The target was Endonuclease III, with the sequence: MDLDQRIDLVMESLMQKYDLRVFEGGDPYRVLIRTILSQRTRDENTDRASAQLFSQYHTMTEIAGADPARLEPLIRPAGFYRVKAQRIVEVSKKLLDEFKGQVPDDIKNLLKLPGVGRKTANCVLVYGFQKPAIPVDVHVHRISNRLGLVKTKTPEETEVELEKIVPKEYWIELNDLMVQFGQTICRPQSPRHEECPLQDICDYYQTMKNYDLKDE

The starting design was a 63-residue minibinder: QMSLEERFRRQYRRIFNNGGRSSAKAFLDFIVYDVDPDFDPDEFMDDLSPDEREEILKFLDED

The predicted pose of the binder on its target:
């Protein structure tokens, strides 16, 4: 099975198993803030911090005018919450002052925002604007290497390699599907190979299975 | 009796001092995501040196 056929099978199999959430449409500003809060933070804690923040501060103008110290208890569940409180105020001020109160929809301008690197910018493009990009988090990085789609050591390298091989029509869906797959089946610890719809094409699983057969 | 955060700070310092930026970043991701839901990153940060804290802030900004 060539690489193009493997990528099609991966994407179609995951689309059959998981409901896409990326097309539900999110306010790009709330996507940006939630993604900053998510940096090195477990998903359930990100959800709690985001919900608490937006229950009290509803708009970019309100957050831009906030004292970061008053945001801290609301976003406390997020890791590094003191730095993040300052970042979200700074980002919001910069959006108002330099971007006419609009979140940019291009990578170069997103990267000008404090606390926004490539993964965060790509998440805003995909989840906020439904524009083609490949956000590479720990799930996308692990899964694409395990399946044998790439052979990389960093998420940044993985983004570059996936952009070369993945047809652009899949880019918007890729992170959404791989996050759900990584949380339920292709976990960092104890992946559920017996339940995996991709076990027959997964280099990680096939190598492990063939090694066990050779020990016979 | 050493807290979880202090044990991880000691391990992080060893990795940081041995010069492996990629290894330091990987260890941070491991302790944040994979090891213990009770791990407190802000307590972890509180007793790091200024240089160690600045490197972690750079890791955040790269995301």
């Amino acid at each position: 099975m060539d690489l193009d056929q493997r990528i099609d099978l991966v994407m179609e199999s995951l689309m059959q198993k998981y409901d896409l959430r990326v097309f539900e449409g999110g306010d790009p500003y709330r996507v940006l803030i939630r993604t900053i809060l998510s940096q090195r933070t477990r998903d359930e804690n990100t959800d709690r911090a985001s919900a608490q923040l937006f229950s009290q501060y509803h708009t970019m103008t309100e957050i831009a005018g906030a004292d970061p110290a008053r945001l801290e208890p609301l976003i406390r569940p997020a890791g590094f919450y003191r730095v993040k409180a300052q970042r979200i105020v700074e980002v919001s001020k910069k959006l108002l002052d330099e971007f006419k109160g609009q979140v940019p929809d291009d990578i170069k301008n997103l990267l000008k925002l404090p606390g926004v690197g490539r993964k965060t910018a790509n998440c805003v493009l995909v989840y906020g604007f439904q524009k083609p990009a490949i956000p590479v988090d720990v799930h996308v990085h692990r899964i694409s290497n395990r399946l044998g789609l790439v052979k990389t050591k960093t998420p940044e390298e993985t983004e570059v390699e996936l952009e070369k091989i993945v047809p652009k029509e899949y880019w918007i869906e890729l992170n959404d599907l791989m996050v759900q797959f990584g949380q339920t089946i292709c976990r960092p610890q104890s992946p559920r190979h017996e339940e995996c719809p991709l076990q027959d094409i997964c280099d990680y699983y096939q190598t492990m299975k063939n090694y066990d057969l050779k020990d016979e | 009796q050493m807290s979880l955060e202090e044990r991880f700070r000691r391990q992080y310092r060893r990795i940081f001092n041995n010069g492996g930026r990629s290894s330091a970043k990987a260890f941070l991701d491991f302790i944040v995501y994979d090891v213990d839901p009770d791990f407190d990153p802000d307590e972890f940060m509180d007793d790091l040196s200024p240089d160690e804290r600045e490197e972690i802030l750079k890791f955040l900004d790269e995301d």

All structures and effects on binding described here were inferred by computation, and none was measured.

## Step 1: Tyr33 and Leu57

The starting design served as the first template and received two substitutions, Tyr33 to Lys and Leu57 to Phe. Tyr33, in helix 2, lay against target Arg40 and Val138 and formed hydrogen bonds with Arg40 and Arg42. Leu57, in helix 4, rested on target Val83.

The variant ranked far lower. It could not be placed reliably on the target, so its contacts were unknown. Exchanging an aromatic ring for a positive charge beside the target's arginines was a plausible cause, although Phe57 may have contributed.

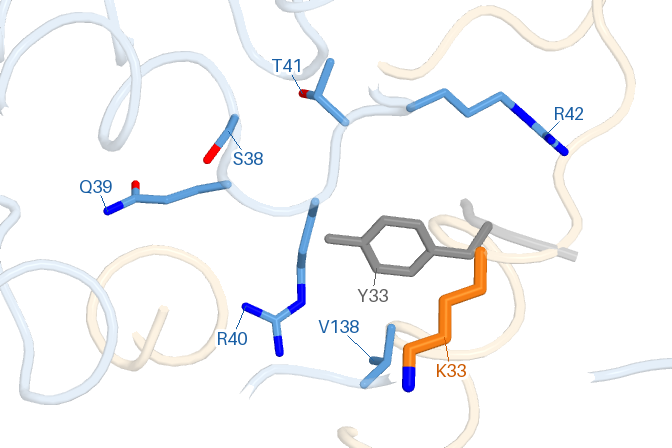
Tyr33 to Lys near target Arg40, Arg42 and Val138, with the variant superimposed on the template's pose (old side chain gray, new orange, target residues blue). Dashes in these pictures mark polar contacts in a single prediction; some don't hold up in repeat predictions, and the text doesn't count them.

## Step 2: Asp29

Binder Asp29, in helix 2, formed a salt bridge with target Arg40 and was changed to Lys.

The calculation strongly disfavored this substitution and again found no dependable binding geometry. Reversing the charge probably turned attraction to Arg40 into repulsion.

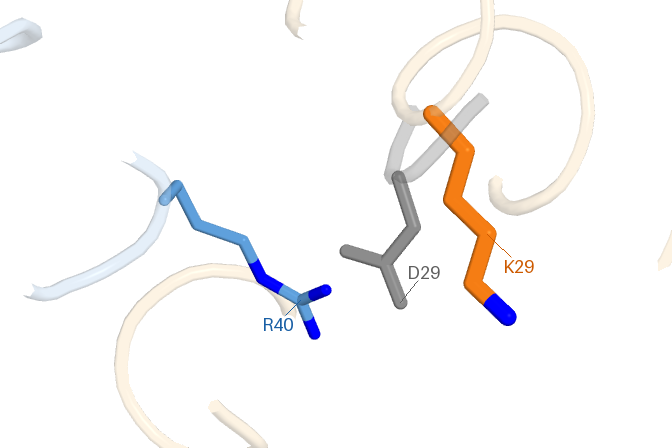
Asp29 to Lys beside target Arg40.

## Step 3: Pro37 and Leu57

This step combined Pro37 to Ala, in the loop after binder helix 2, with Leu57 to Ile. The proline had touched target Arg42, and the leucine target Val83.

The modelled interface improved, and the variant became the template. Ala37 had no persistent partner, while Ile57 stayed on Val83. Elsewhere, binder Val32 gained a backbone hydrogen bond to target Arg42, binder Asp63 gained a salt bridge to target Lys119, and binder Glu62 no longer sat close to the like charge of target Glu156. These changes may have outweighed the lost salt bridge between binder Asp40 and target Arg76, but this step could not apportion credit between the substitutions.

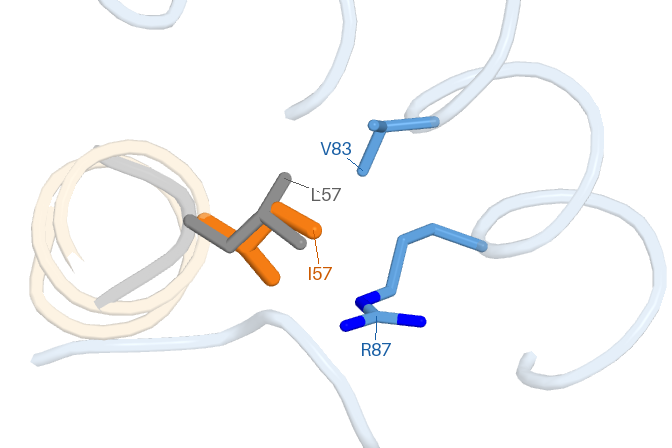
Leu57 to Ile near target Val83 and Arg87.

## Step 4: Pro41, Ile57 and Leu60

The substitutions were Pro41 to Leu, Ile57 to Leu and Leu60 to Ile. Pro41, in binder helix 3, sat against target Gly79 and Phe80. In helix 4, Ile57 touched target Val83, and Leu60 reached target Gln39, Arg40, Phe80 and Val83.

The modelled interaction got much weaker. Leu57 retained its contact, but Leu41 lost Gly79, and Ile60 lost Arg40 and Val83. Binder Tyr33 also lost its hydrogen bond to the backbone of target Arg40. Since all three positions stayed nonpolar, a poorer fit in shape was the likely explanation.

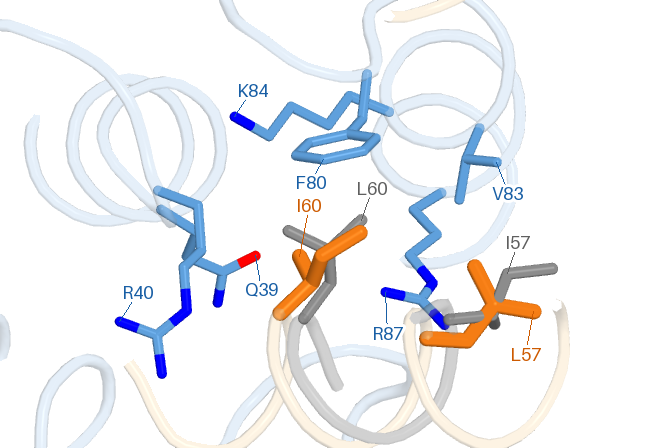
Leu60 to Ile and Ile57 to Leu among target Gln39, Arg40, Phe80 and Val83.

## Step 5: Pro41 and Asp42

Two neighbors in binder helix 3 were changed, Pro41 to Trp and Asp42 to Glu. The proline had covered target Gly79 and Phe80, while the aspartate had hydrogen-bonded to the backbone of target Phe80 and Tyr81.

The pair was computed to be unfavorable. Trp41 kept the proline's partners, but Glu42 bonded to the backbone of target Arg82 instead, and the binder shifted. Either the bulky indole or the longer acid may have displaced the helix.

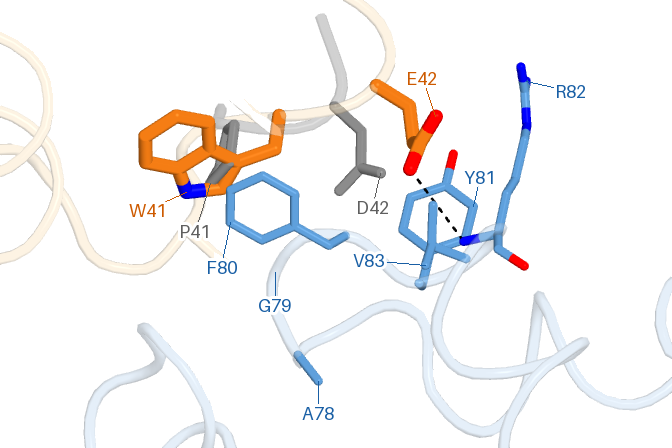
Asp42 to Glu and Pro41 to Trp along target Gly79, Phe80, Tyr81 and Arg82.

## Step 6: Leu60

Leu60 to Val shortened the binder side chain that touched target Gln39, Arg40, Phe80 and Val83.

The ranking was essentially unchanged, and the template was retained. Val60 touched only Phe80, but binder Phe59 and Asp63 made new contacts with target Arg40, which may have offset the losses.

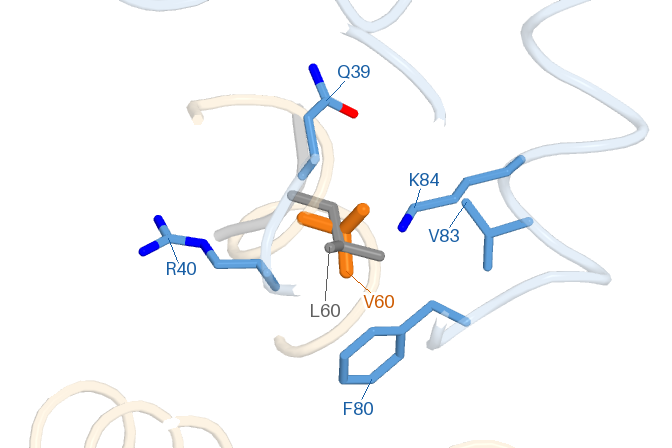
Leu60 to Val near target Gln39, Arg40, Phe80 and Val83.

## Step 7: Asp34 and Asp46

Two binder acids were replaced, Asp34 to Thr in helix 2 and Asp46 to Tyr in helix 3. Asp34 had only grazed target Arg42, Pro188 and Gln189, whereas Asp46 had formed a salt bridge with target Arg82.

This variant was strongly disfavored by the calculation, and its position on the target was too uncertain to assign contacts. Losing the salt bridge, or negative charge more generally, could have reduced attraction to this basic surface.

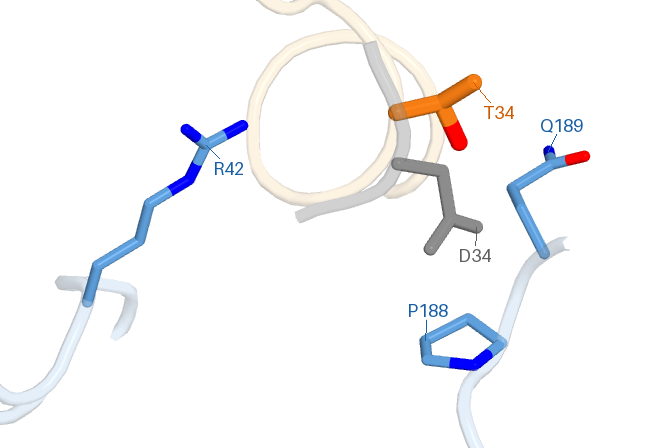
Asp34 to Thr near target Arg42, Pro188 and Gln189.

## Step 8: Asp34

Binder Asp34, on the fringe of target Arg42, Pro188 and Gln189, was next changed to Glu.

The modelled interaction got stronger, and Glu34 was carried forward in the template. The new side chain lay against Pro188. Its extra methylene group probably supplied the reach for a firmer contact while preserving the negative charge.

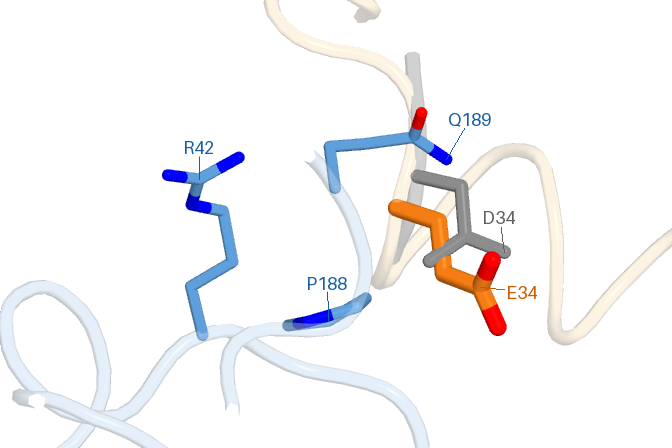
Asp34 to Glu with target Arg42, Pro188 and Gln189.

## Step 9: Asp61

Asp61 to Glu applied the same lengthening in binder helix 4, where the aspartate formed a salt bridge with target Arg87 and touched target Gly115.

The modelled interface deteriorated sharply. Glu61 kept both interactions, and binder Glu34 even gained a hydrogen bond to target Gln189, so the contacts did not explain the result.

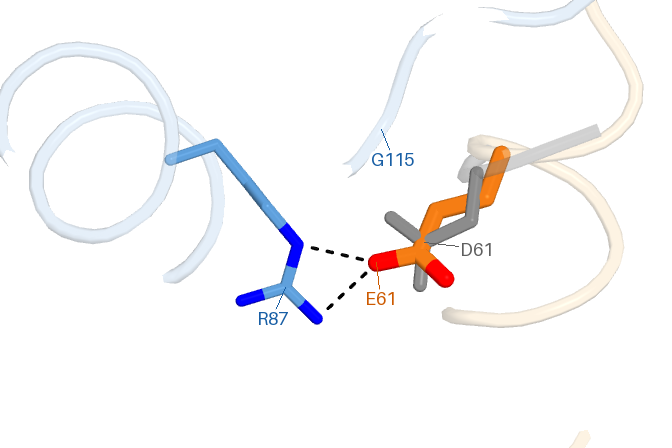
Asp61 to Glu beside target Arg87 and Gly115.

## Step 10: Ala37 and Pro41

Ala37 to Pro restored the binder's original loop residue and was paired with Pro41 to Met. The alanine had no lasting contact, while Pro41 lay on target Gly79 and Phe80.

The variant ranked lower than the template. Pro37 regained target Arg42 and Met41 kept both partners, but binder Tyr33 and Phe59 lost their hydrogen bonds to target Arg40. Because proline restricts the backbone, relocating it may have altered how the helices met the target.

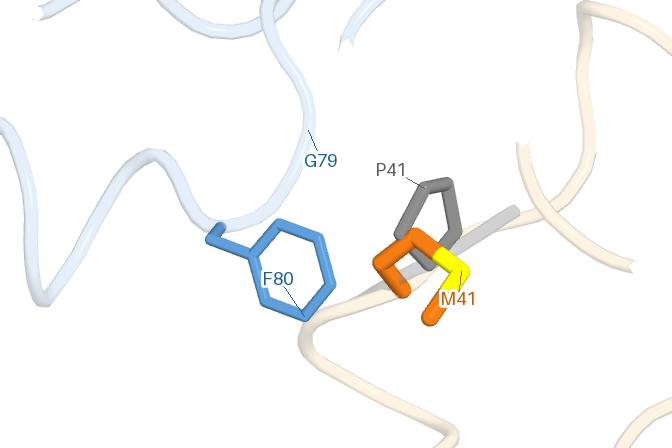
Pro41 to Met beside target Gly79 and Phe80.

## Step 11: Leu60, Asp61 and Glu62

The end of binder helix 4 received Leu60 to Val, Asp61 to Glu and Glu62 to Ala. Leu60 had touched target Gln39, Arg40, Phe80 and Val83, and Asp61 had engaged target Arg87 and Gly115. Glu62 had merely brushed target Gly117 and Arg118.

The combination was favored by the calculation, and all three substitutions entered the template. Val60 kept every partner except Val83. Glu61 retained the salt bridge, lay along Arg87 and made a main-chain hydrogen bond with Gly117, while Ala62 remained peripheral. Binder Asp29 and Phe59 also settled against target Arg40.

Individually, Val60 had been neutral on an earlier template and Glu61 strongly unfavorable, so the substitutions appeared to depend on one another. Smaller neighbors may have let the longer glutamate fit, although the role of Ala62 was not tested separately.

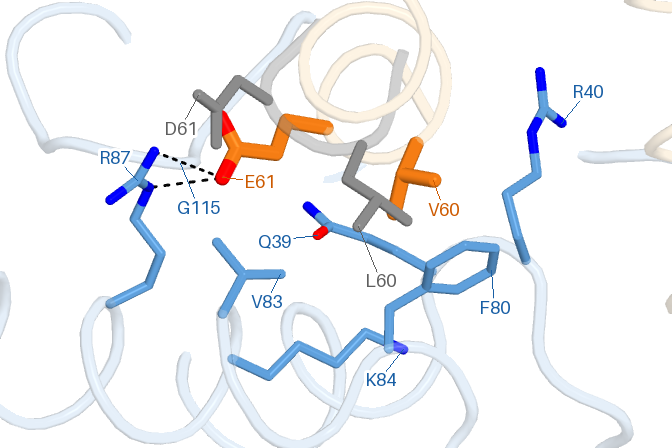
Asp61 to Glu and Leu60 to Val among target Gln39, Arg40, Phe80, Arg87 and Gly115.

## Step 12: Phe30, Ala37 and Pro41

Phe30 to Tyr, in binder helix 2, accompanied Ala37 to Pro and Pro41 to Met. Of the old residues, only Pro41 consistently touched the target, at Gly79 and Phe80.

The modelled interaction got weaker. Tyr30 found no regular partner, while Pro37 touched target Arg42 and made a backbone hydrogen bond to target Asn45. However, Met41 lost Gly79, and binder Glu34 left target Pro188. The gains in the loop may have come at the expense of the fit on either side.

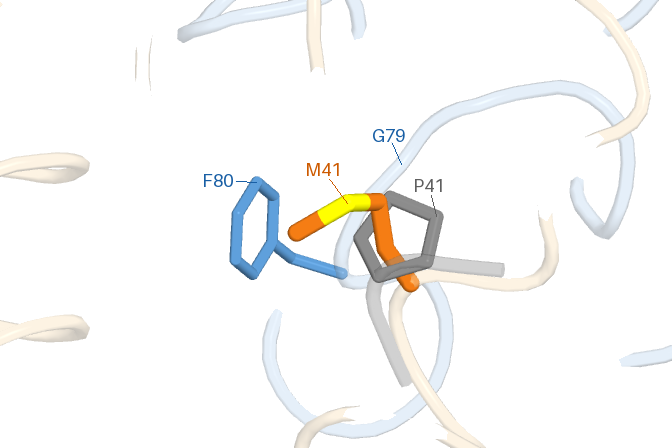
Pro41 to Met with target Gly79 and Phe80.

## Step 13: Ala24, Ala37 and Pro41

Ala37 to Pro and Pro41 to Met were then combined with Ala24 to Gln in binder helix 2. Neither alanine had a stable contact, whereas Pro41 rested on target Gly79 and Phe80.

The result was computed to be highly unfavorable. Gln24 did not engage the target, Pro37 touched target Arg42, and the contacts with target Gly79 and Pro188 were again lost. These changes resembled those of step 12 and did not clearly account for the larger penalty.

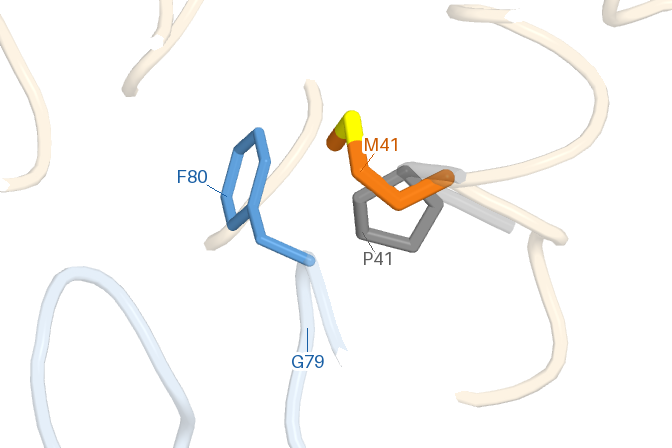
Pro41 to Met near target Gly79 and Phe80.

## Step 14: Ile57

Ile57 to Leu reversed one substitution from step 3, at the binder position facing target Val83.

The modelled interface deteriorated. Leu57 still touched Val83, but binder Asp29 no longer lay closely against target Arg40. This isolated a predicted preference for isoleucine in this template, perhaps because its branching near the backbone seated helix 4 better.

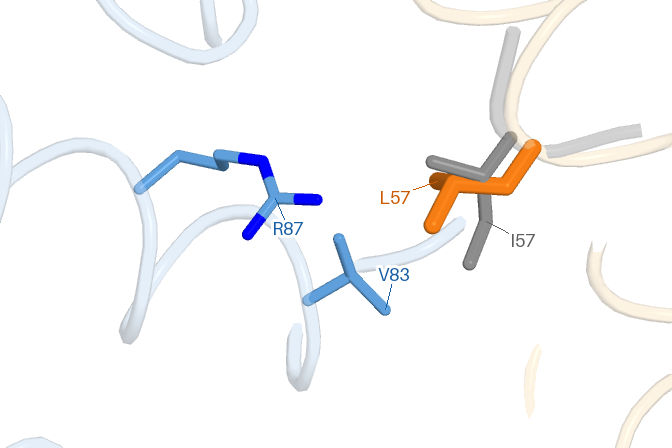
Ile57 to Leu near target Val83 and Arg87.

## Step 15: Phe59

Binder Phe59, which leaned on target Arg40 from helix 4, was changed to Val.

The design ranked much lower. Val59 scarcely reached Arg40, and binder Asp63 lost both its packing and its hydrogen bond with that residue. An aromatic ring offers arginine a broad surface that valine probably could not replace.

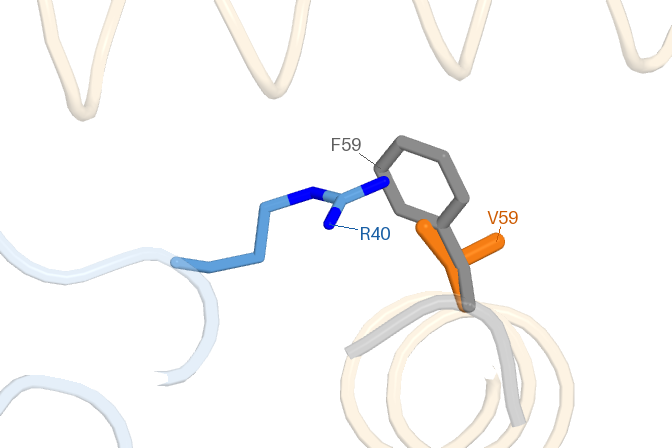
Phe59 to Val beside target Arg40.

## Step 16: Arg10 and Pro41

Arg10 to Gln was paired with Pro41 to Met. Arg10, in binder helix 1, had no regular target partner, while Pro41 met target Gly79 and Phe80.

The calculation heavily disfavored the pair. Gln10 remained unengaged, Met41 touched only Phe80, and binder Asp29, Tyr33 and Glu34 each lost packing against the target. Every variant replacing Pro41 had ranked lower, suggesting that its compact ring mattered, although it was never changed alone.

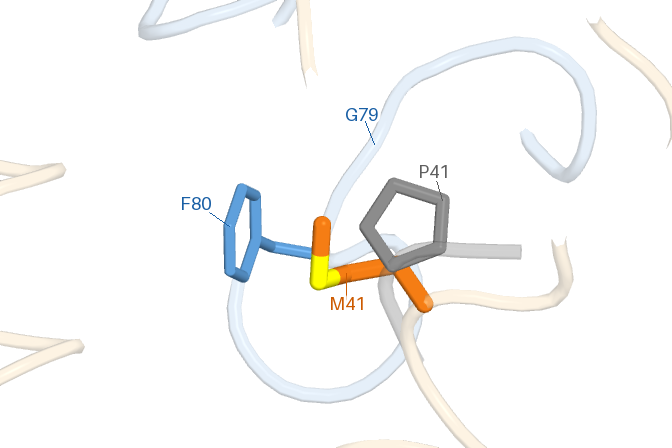
Pro41 to Met alongside target Gly79 and Phe80.

## Step 17: Ile15 and Met45

The binder received Ile15 to Leu in helix 1 and Met45 to Leu in helix 3. Ile15 had no sustained contact with the target, and Met45 lay against target Phe80.

The modelled interaction became far weaker. Leu45 still touched Phe80, and new salt bridges formed elsewhere, but binder Val32 lost Phe80 and binder Glu34 lost target Pro188. Either substitution might have disturbed the packing of the binder's helices, a cause the contacts could not establish.

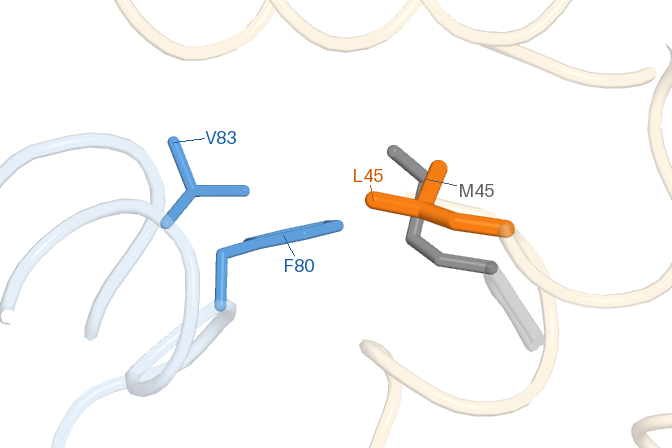
Met45 to Leu near target Phe80 and Val83.

## The final design and the target's preferences

The best design was the template established in step 11: QMSLEERFRRQYRRIFNNGGRSSAKAFLDFIVYEVDADFDPDEFMDDLSPDEREEIIKFVEAD

It carried Asp34 to Glu, Pro37 to Ala, Leu57 to Ile, Leu60 to Val, Asp61 to Glu and Glu62 to Ala. It ranked far higher than the starting design, and its interface was predicted with confidence.

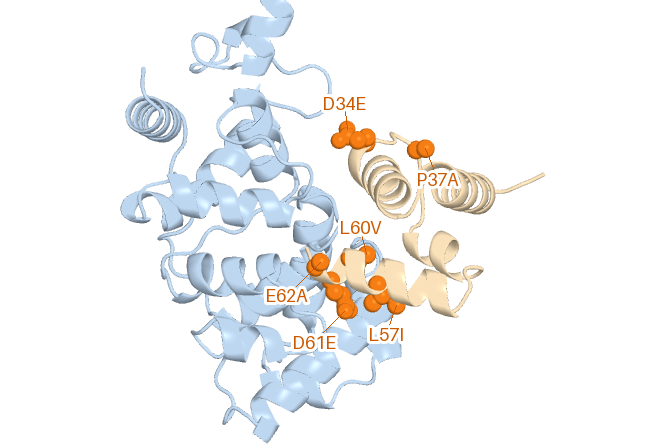
The final complex, with the target pale blue, the binder pale orange and the side chains that differ from the start as orange spheres.

Overall, the predictions favored a binder that surrounded target Arg40 and Phe80. Around Arg40, this meant an acid at binder position 29 and aromatic rings at 33 and 59, supported by the terminal Asp63. Phe80 was covered by the binder's nonpolar Val32, Pro41, Met45 and Val60, while binder Asp42 bonded to the adjoining target backbone. Isoleucine was preferred at binder position 57, against target Val83, and glutamate at 34, against target Pro188. Acids at binder positions 40, 46, 61 and 63 paired with target Arg76, Arg82, Arg87 and Lys119, respectively.

The predictions disfavored lysine at binder position 29, valine at 59, and glutamate at 61 without the accompanying Val60 and Ala62. Replacing binder Tyr33, Pro41, Asp42, Met45 or Asp46 also appeared best avoided, although that evidence came only from combined substitutions.